The target was MraZ, a transcriptional regulator from Pseudomonadota, and the binder was a helical miniprotein of 67 residues.

Target sequence: MIFLSTYENKIDAKGRVSVPASFRAVLEAQQQPLIITRSLTDDCLQGQGAQRMNQIVNVLDTMDSLSPEVQMLQAMLANAQEMKPDSEGRIMLPEDFLNFAELSTTVMFVGVGRLFEMWNPDTYRARAEAQRQHARTNGLPPLILNPSSNGGEMT

Starting binder sequence: VPNSELPDAELAEQITKLGSSVEIFTEIADQLYRKGDDLDQADAFDASAKKALVQLKAKLAERARRQ

Predicted starting complex, target first:
């Protein structure tokens, strides 16, 4: 089972939000606790099963301890929190996570396969629109027209 | 240490860790490329993924030779 689809759920006054039932079903089928982290790359939170944290530790074991990438991955582990949904399927988002992702009234849950993301809906939609406008405005440069013919084959 | 000289347990451990590196580095690079504003960092993670993959393939070949 994988995390699919997009859902919008309200955040209550205490910072609680329902995790989509289909996402909870994925974690239950995997028999893994839910772990929430800050995204390394975007202004969103990420949700995944606990085994993914073991993968991050394995990655760190292969890296030079002085690299900036090590510091990024260590920070992700340090901010990771296990969250247990209550009887109504809700989790309590700490203030640090709410501030990081700019969450106030609504969370957009986005399933992206092996994990899901939690976004401010306005931030997510504005980013998607900016990416569409960039593609339409700039197009593909003529020199990019054949990058695959020079070794960019799909395989 | 050449792959042929690694004990079976250490070879298996390195295969597991390199597999995790290929997966995680590829995912981070893909996220940064989609974002589009940290392309130097995306290239760094992509290069790390490719380096880990080369090492992984060599260790998988050695494991296969032992079977």
């Amino acid at each position: 089972m994988i995390f699919l689809s997009t859902y919008e759920n309200k955040i209550d006054a205490k910072g609680r939000v329902s995790v989509p039932a289909s996402f909870r079903a994925v974690l239950e089928a995997q028999q893994q606790p839910l772990i929430i982290t800050r995204s390394l790359t975007d202004d969103c939170l990420q949700g995944q099963g606990a085994q993914r944290m073991n993968q991050i530790v394995n990655v760190l074991d292969t890296m030079d301890s002085l690299s900036p990438e090590v510091q990024m991955l260590q920070a992700m582990l340090a901010n990771a929190q296990e969250m247990k949904p209550d009887s109504e399927g809700r989790i309590m988002l700490p203030e640090d996570f709410l501030n990081f992702a700019e969450l106030s009234t609504t969370v957009m849950f986005v399933g992206v396969g092996r994990l899901f993301e939690m976004w401010n809906p306005d931030t997510y939609r504005a980013r998607a629109e900016a990416q569409r406008q960039h593609a339409r405005t700039n197009g593909l440069p003529p020199l990019i027209l054949n990058p695959s013919s020079n070794g960019g084959e799909m395989t | 240490v050449p792959n042929s000289e690694l004990p079976d347990a250490e070879l298996a451990e390195q295969i597991t860790k390199l597999g995790s590196s290929v997966e995680i580095f590829t995912e981070i690079a893909d996220q940064l490329y989609r974002k589009g504003d940290d392309l130097d960092q995306a290239d760094a993670f992509d290069a790390s993924a490719k380096k880990a993959l080369v090492q992984l393939k060599a260790k998988l070949a050695e494991r296969a030779r032992r079977q």

The site on MraZ comprised helical residues between Arg52 and Thr62 and between Glu69 and Leu73, together with loop residues such as Leu40, Thr41 and Met63. The starting binder met it mainly through helix 1, from Lys17 to Lys35, with Phe45 contributing from helix 2. All structures and binding outcomes were computed rather than measured. Each mutant was made from, and compared with, the best design at that point, termed the parent.

## Mutant 1: position 25

With tryptophan in place of Phe25, the binder was predicted to bind about as strongly as the parent, which was retained. The phenylalanine, on helix 1, lay against target Val59 and Met63. The larger indole kept these contacts and also reached Glu69 and Leu73, but covering more of the target brought no evident benefit.

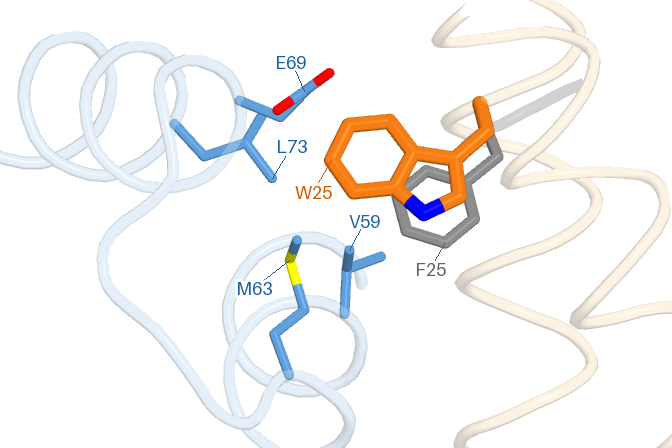
Tryptophan (orange) in place of binder Phe25 (gray), with target Val59, Met63, Glu69 and Leu73 (blue). Each close-up shows one of several predicted models, with close polar atoms joined by dashes; the text counts only contacts that most of the models share.

## Mutant 2: position 35

Arginine in place of Lys35 did not alter predicted binding and was not kept. Both side chains hydrogen-bonded to the backbone of target Thr41. Arginine also packed against that residue, and binder Val22 and Tyr33 gained contacts, but it approached the like charge of target Arg127. These effects may have cancelled.

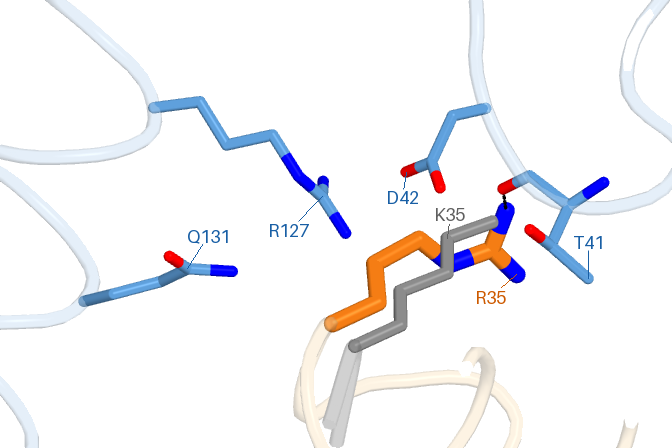
Arginine in place of Lys35, with target Thr41, Asp42, Arg127 and Gln131.

## Mutant 3: position 17

The complex bearing serine in place of Lys17 was predicted to be looser than the parent's, so lysine stayed. This helix 1 lysine had rested against target Asn58 and Asp61, forming a salt bridge with the latter. Serine only grazed Asn58 and Thr62, and the binder shifted. A short, neutral side chain probably could not replace the lysine's reach and charge.

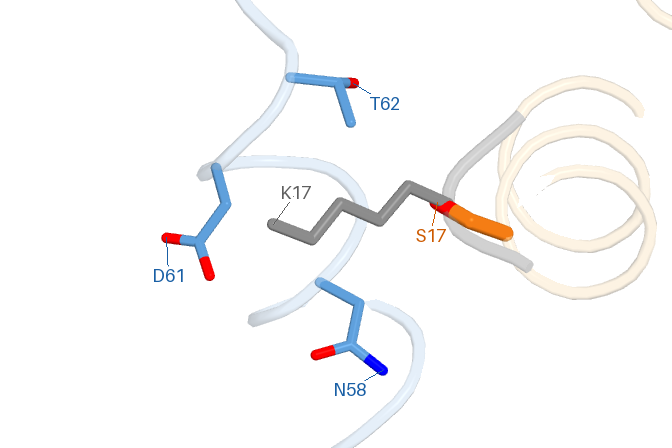
Serine in place of Lys17, with target Asn58, Asp61 and Thr62.

## Mutant 4: position 20

The mutant with aspartate in place of Ser20 was predicted to bind far more strongly and became the parent. Serine, on helix 1, had touched target Gln55 and hydrogen-bonded to Asn58, whereas aspartate packed against and hydrogen-bonded to both. A carboxylate readily accepts hydrogen bonds from side-chain amides, which plausibly explained the gain.

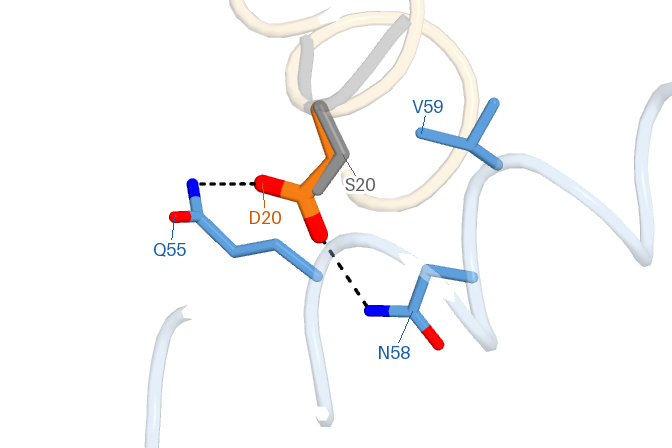
Aspartate in place of Ser20, with target Gln55, Asn58 and Val59.

## Mutant 5: position 32

Threonine in place of Leu32 left predicted binding about the same and was set aside. Leucine, late in helix 1, leaned on target Thr41, which the shorter threonine scarcely reached. This packing apparently contributed little.

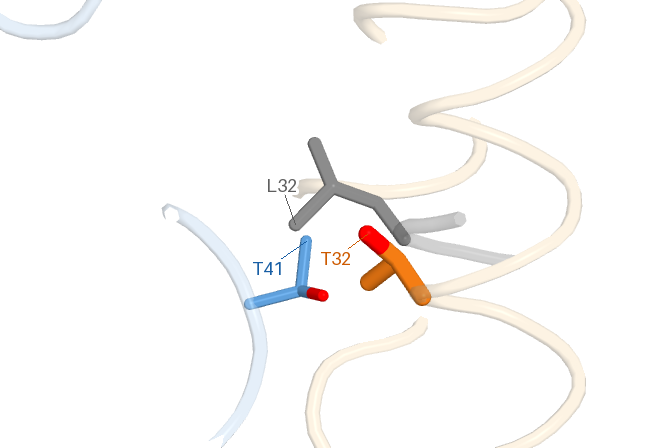
Threonine in place of Leu32, with target Thr41.

## Mutant 6: position 24

With aspartate in place of Ile24, the complex was predicted to be far looser, and the parent was retained. Isoleucine, in the middle of helix 1, had nestled against target Gln55, Ile56 and Val59. The mutant could not be placed reliably on the target, so its contacts were unknown. Burying a charge against this largely nonpolar patch was probably costly.

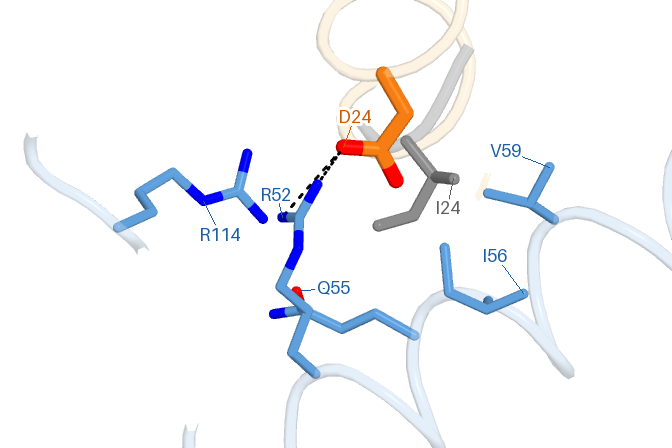
Aspartate in place of Ile24, with target Arg52, Gln55, Ile56, Val59 and Arg114.

## Mutant 7: position 34

The mutant with glutamine in place of Arg34 was expected to bind about as well as the parent and was not adopted. Arginine, near the end of helix 1, lay close to target Arg127, while glutamine just brushed Gln131 and Pro141. Any repulsion between the arginines therefore seemed minor.

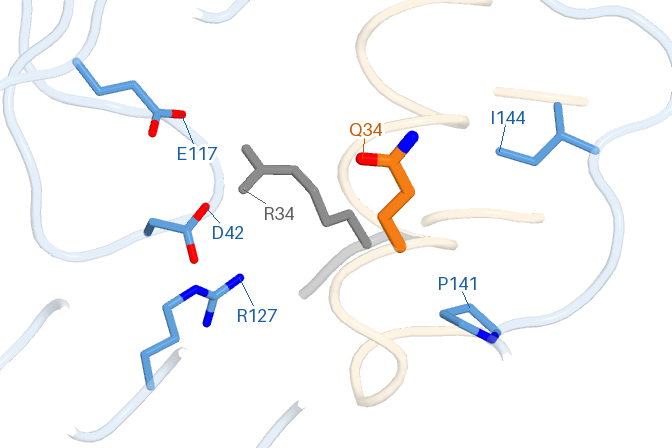
Glutamine in place of Arg34, with target Asp42, Glu117, Arg127, Pro141 and Ile144.

## Mutant 8: position 45

Tyrosine in place of Phe45 made no clear difference to computed binding, and phenylalanine remained. From helix 2, phenylalanine contacted target Glu69 and Met72, but the more polar tyrosine kept only Glu69. Binder Ile28 also parted from target Leu40. Both losses appeared tolerable.

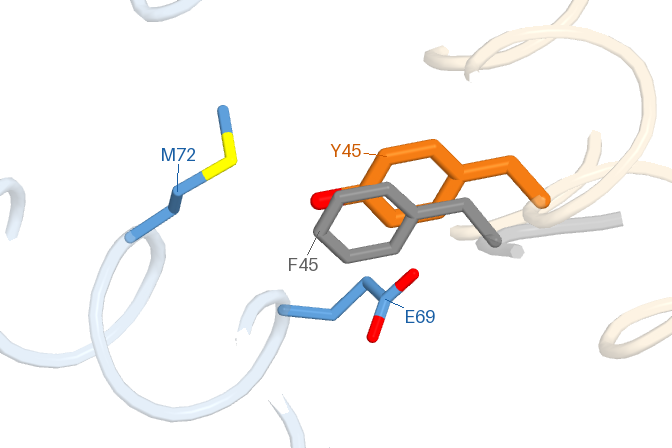
Tyrosine in place of Phe45, with target Glu69 and Met72.

## Mutant 9: position 31

The complex with lysine in place of Gln31 was predicted to be tighter, and the substitution was carried forward alongside Asp20. Old and new side chains alike extended from helix 1 to lie against target Thr41, while binder Ile24 lost its contact with target Gln55. The contacts did not explain the improvement.

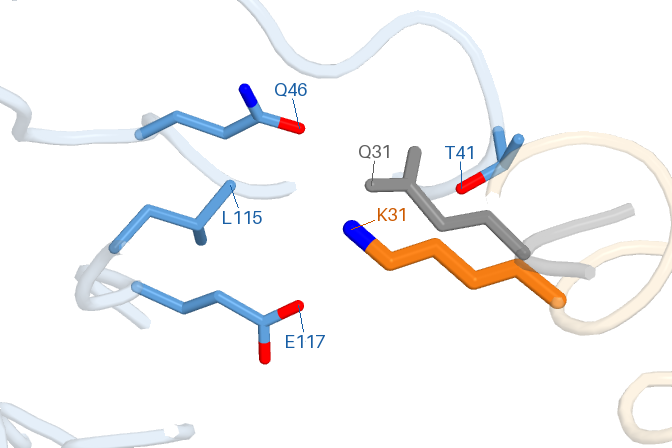
Lysine in place of Gln31, with target Thr41, Gln46, Leu115 and Glu117.

## Mutant 10: position 25

With leucine in place of Phe25, the binder was predicted to bind more strongly and became the parent. Leucine met the same target residues, Val59 and Met63, but the binder moved and its Ile28 left target Leu40. Since tryptophan had been neutral in an earlier parent, a compact aliphatic group may have fitted this hydrophobic patch better than an aromatic ring.

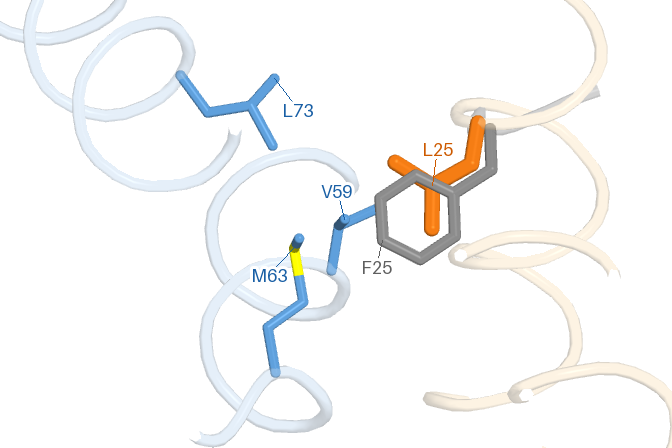
Leucine in place of Phe25, with target Val59, Met63 and Leu73.

## Mutant 11: position 45

Arginine in place of Phe45 did not change predicted binding and was not retained. It traded packing on target Met72 for a salt bridge with Glu69. The binder shifted, among other changes restoring the contact of Ile28 with target Leu40 and losing the packing of Ser21 against target Thr62. Gains and losses may have balanced.

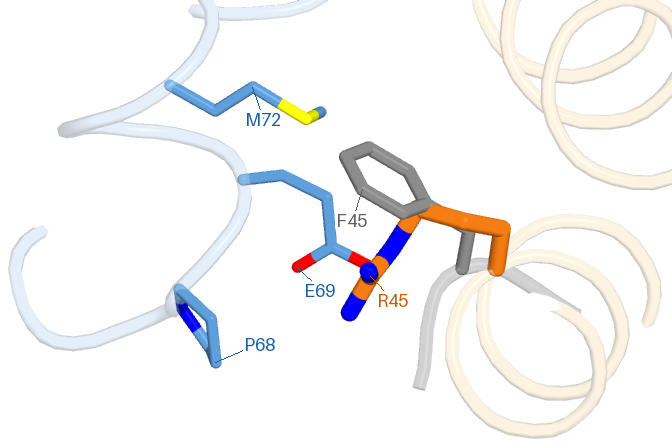
Arginine in place of Phe45, with target Pro68, Glu69 and Met72.

## Mutant 12: position 31

The complex bearing glycine in place of Lys31 was computed to be about as tight as the parent's, so lysine stayed. Glycine hardly touched target Thr41, but binder Ile28 now packed there, and binder Lys35 exchanged its hydrogen bond to Thr41 for a salt bridge with target Asp43. These neighbours may have compensated, and the earlier gain could not simply be assigned to lysine's charge.

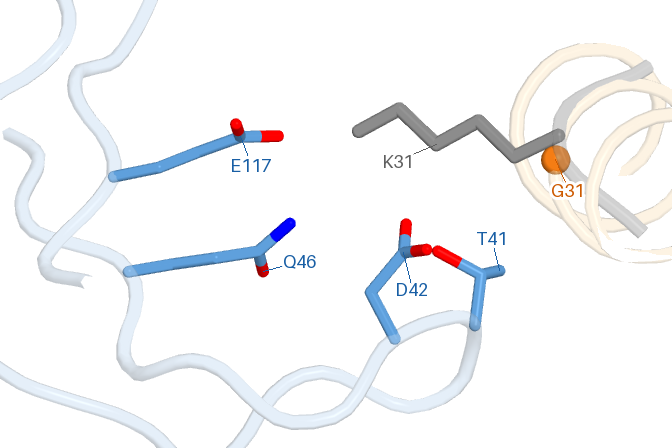
Glycine in place of Lys31, with target Thr41, Asp42, Gln46 and Glu117.

## Mutant 13: position 20

The mutant with serine in place of Asp20 was predicted to bind less strongly and was discarded. This reversion removed the hydrogen bonds to target Gln55 and Asn58, leaving only marginal contact with them and with Val59. It supported the inference that the carboxylate still mattered after the substitutions at positions 25 and 31.

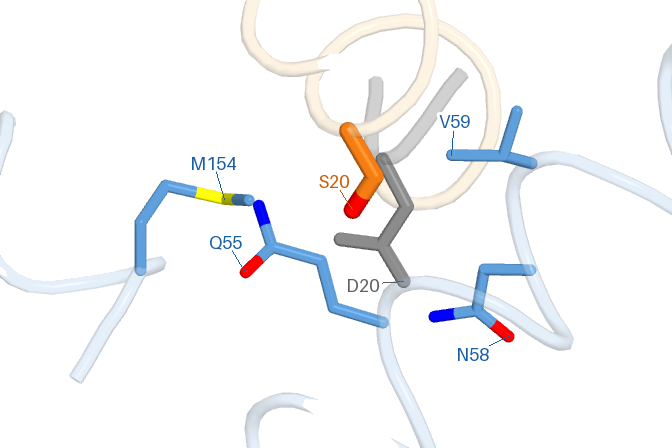
Serine in place of Asp20, with target Gln55, Asn58, Val59 and Met154.

## Mutant 14: position 26

Serine in place of Thr26 had no appreciable effect on predicted binding, and the parent stood. Neither residue made a consistent contact with the target from this helix 1 position, so the lost methyl group presumably mattered little.

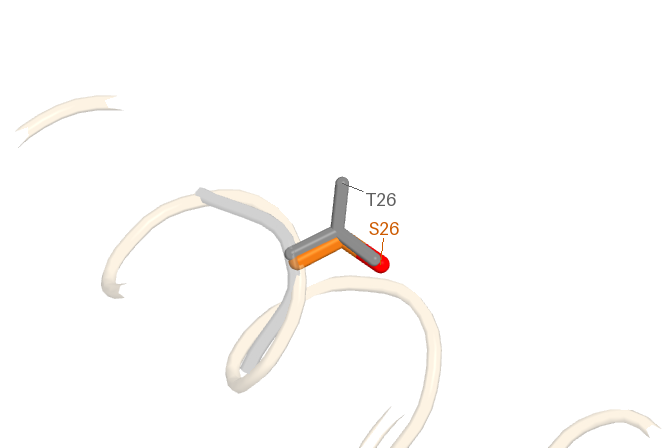
Serine in place of Thr26, with no target residue near enough to be drawn.

## Mutant 15: position 20

With isoleucine in place of Asp20, the modelled complex was far looser, and aspartate was kept. Isoleucine rested on target Gln55 but could not hydrogen-bond to it or to Asn58. Binder Lys17 also lost its packing and salt bridge with target Asp61, while Phe45 gained contact with target Leu73. A branched hydrocarbon seemed ill suited to this polar patch, and the disturbance of Lys17 may explain why it fared worse than serine.

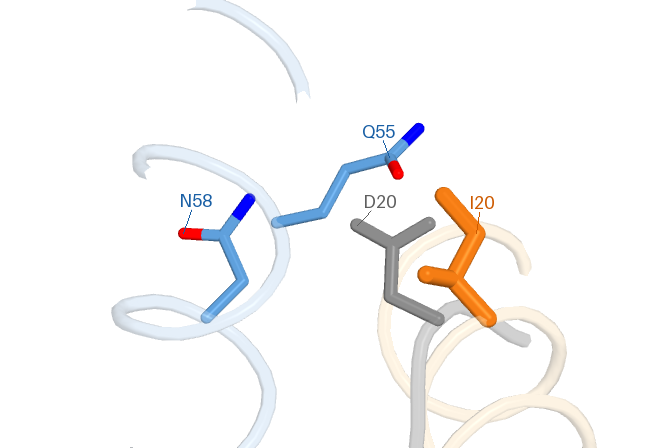
Isoleucine in place of Asp20, with target Gln55 and Asn58.

## Mutant 16: position 34

The mutant with proline in place of Arg34 was predicted to bind much as the parent did and was not taken forward. Neither residue engaged the target steadily. Proline usually disrupts helices but was perhaps tolerated so near the end of helix 1.

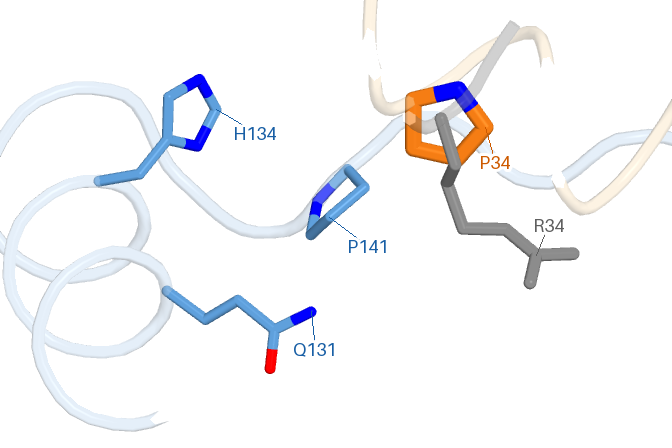
Proline in place of Arg34, with target Gln131, His134 and Pro141.

## Mutant 17: position 27

Isoleucine in place of Glu27 left computed binding essentially unchanged, and glutamate remained. The salt bridge from this helix 1 position to target Arg52 gave way to a glancing contact. Binder Glu23, one helical turn away, then paired with Arg52, which probably offset the loss.

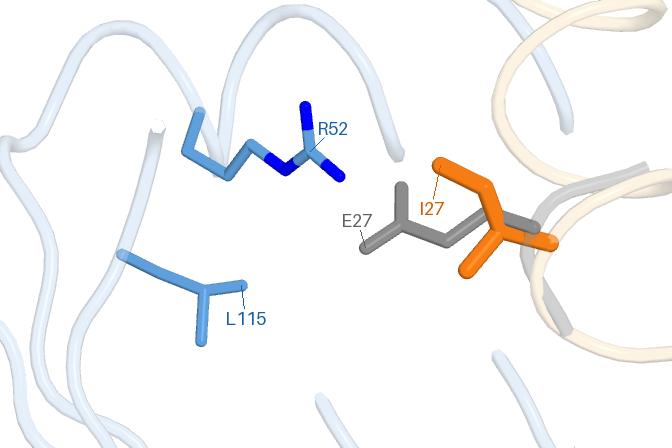
Isoleucine in place of Glu27, with target Arg52 and Leu115.

## Mutant 18: position 35

The complex with histidine in place of Lys35 was predicted to be about as tight as the parent's, so lysine was retained. Histidine preserved the hydrogen bond to the backbone of target Thr41 and added another to Asp42. As with arginine, extra contact with this loop brought no evident advantage.

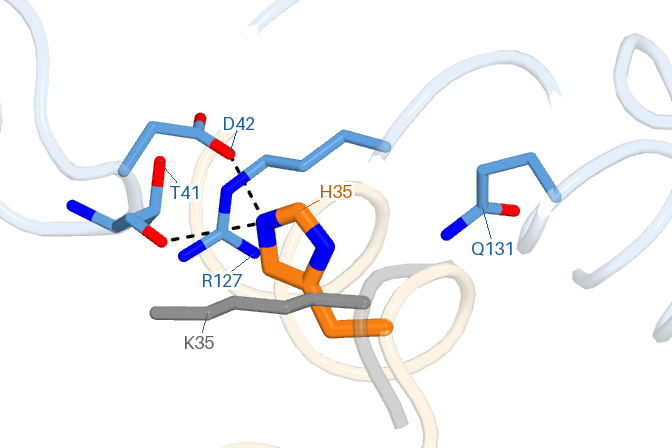
Histidine in place of Lys35, with target Thr41, Asp42, Arg127 and Gln131.

## Final design and target preferences

The best design overall was mutant 10, with aspartate in place of Ser20, leucine in place of Phe25 and lysine in place of Gln31. Its interface was modelled with confidence, and it was predicted to bind far more strongly than the starting binder.

Final binder sequence: VPNSELPDAELAEQITKLGDSVEILTEIADKLYRKGDDLDQADAFDASAKKALVQLKAKLAERARRQ

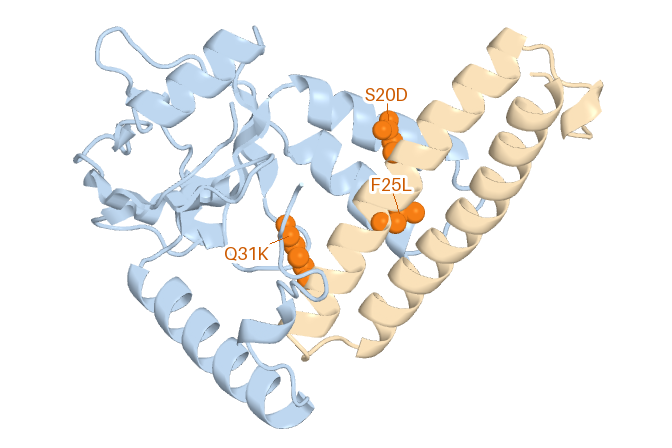
The final complex, with the target in pale blue, the binder in pale orange and the substituted Asp20, Leu25 and Lys31 side chains as orange spheres.

The predictions favored an interface carried by binder positions 17, 20, 24 and 25 on helix 1. Its polar part called for lysine at 17 to pair with target Asp61 and aspartate at 20 to accept hydrogen bonds from target Gln55 and Asn58. Its nonpolar part called for aliphatic side chains, with isoleucine at 24 against target Val59 and leucine at 25 against Val59 and Met63. Lysine was preferred to glutamine at binder position 31, although glycine did about as well in a later parent. Positions 26, 27, 32, 34, 35 and 45 tolerated the substitutions tried, even where contacts were gained or lost. The predictions argued against a short, neutral residue at 17 or serine at 20, and most strongly against a branched hydrophobic residue at 20 or a negative charge at 24.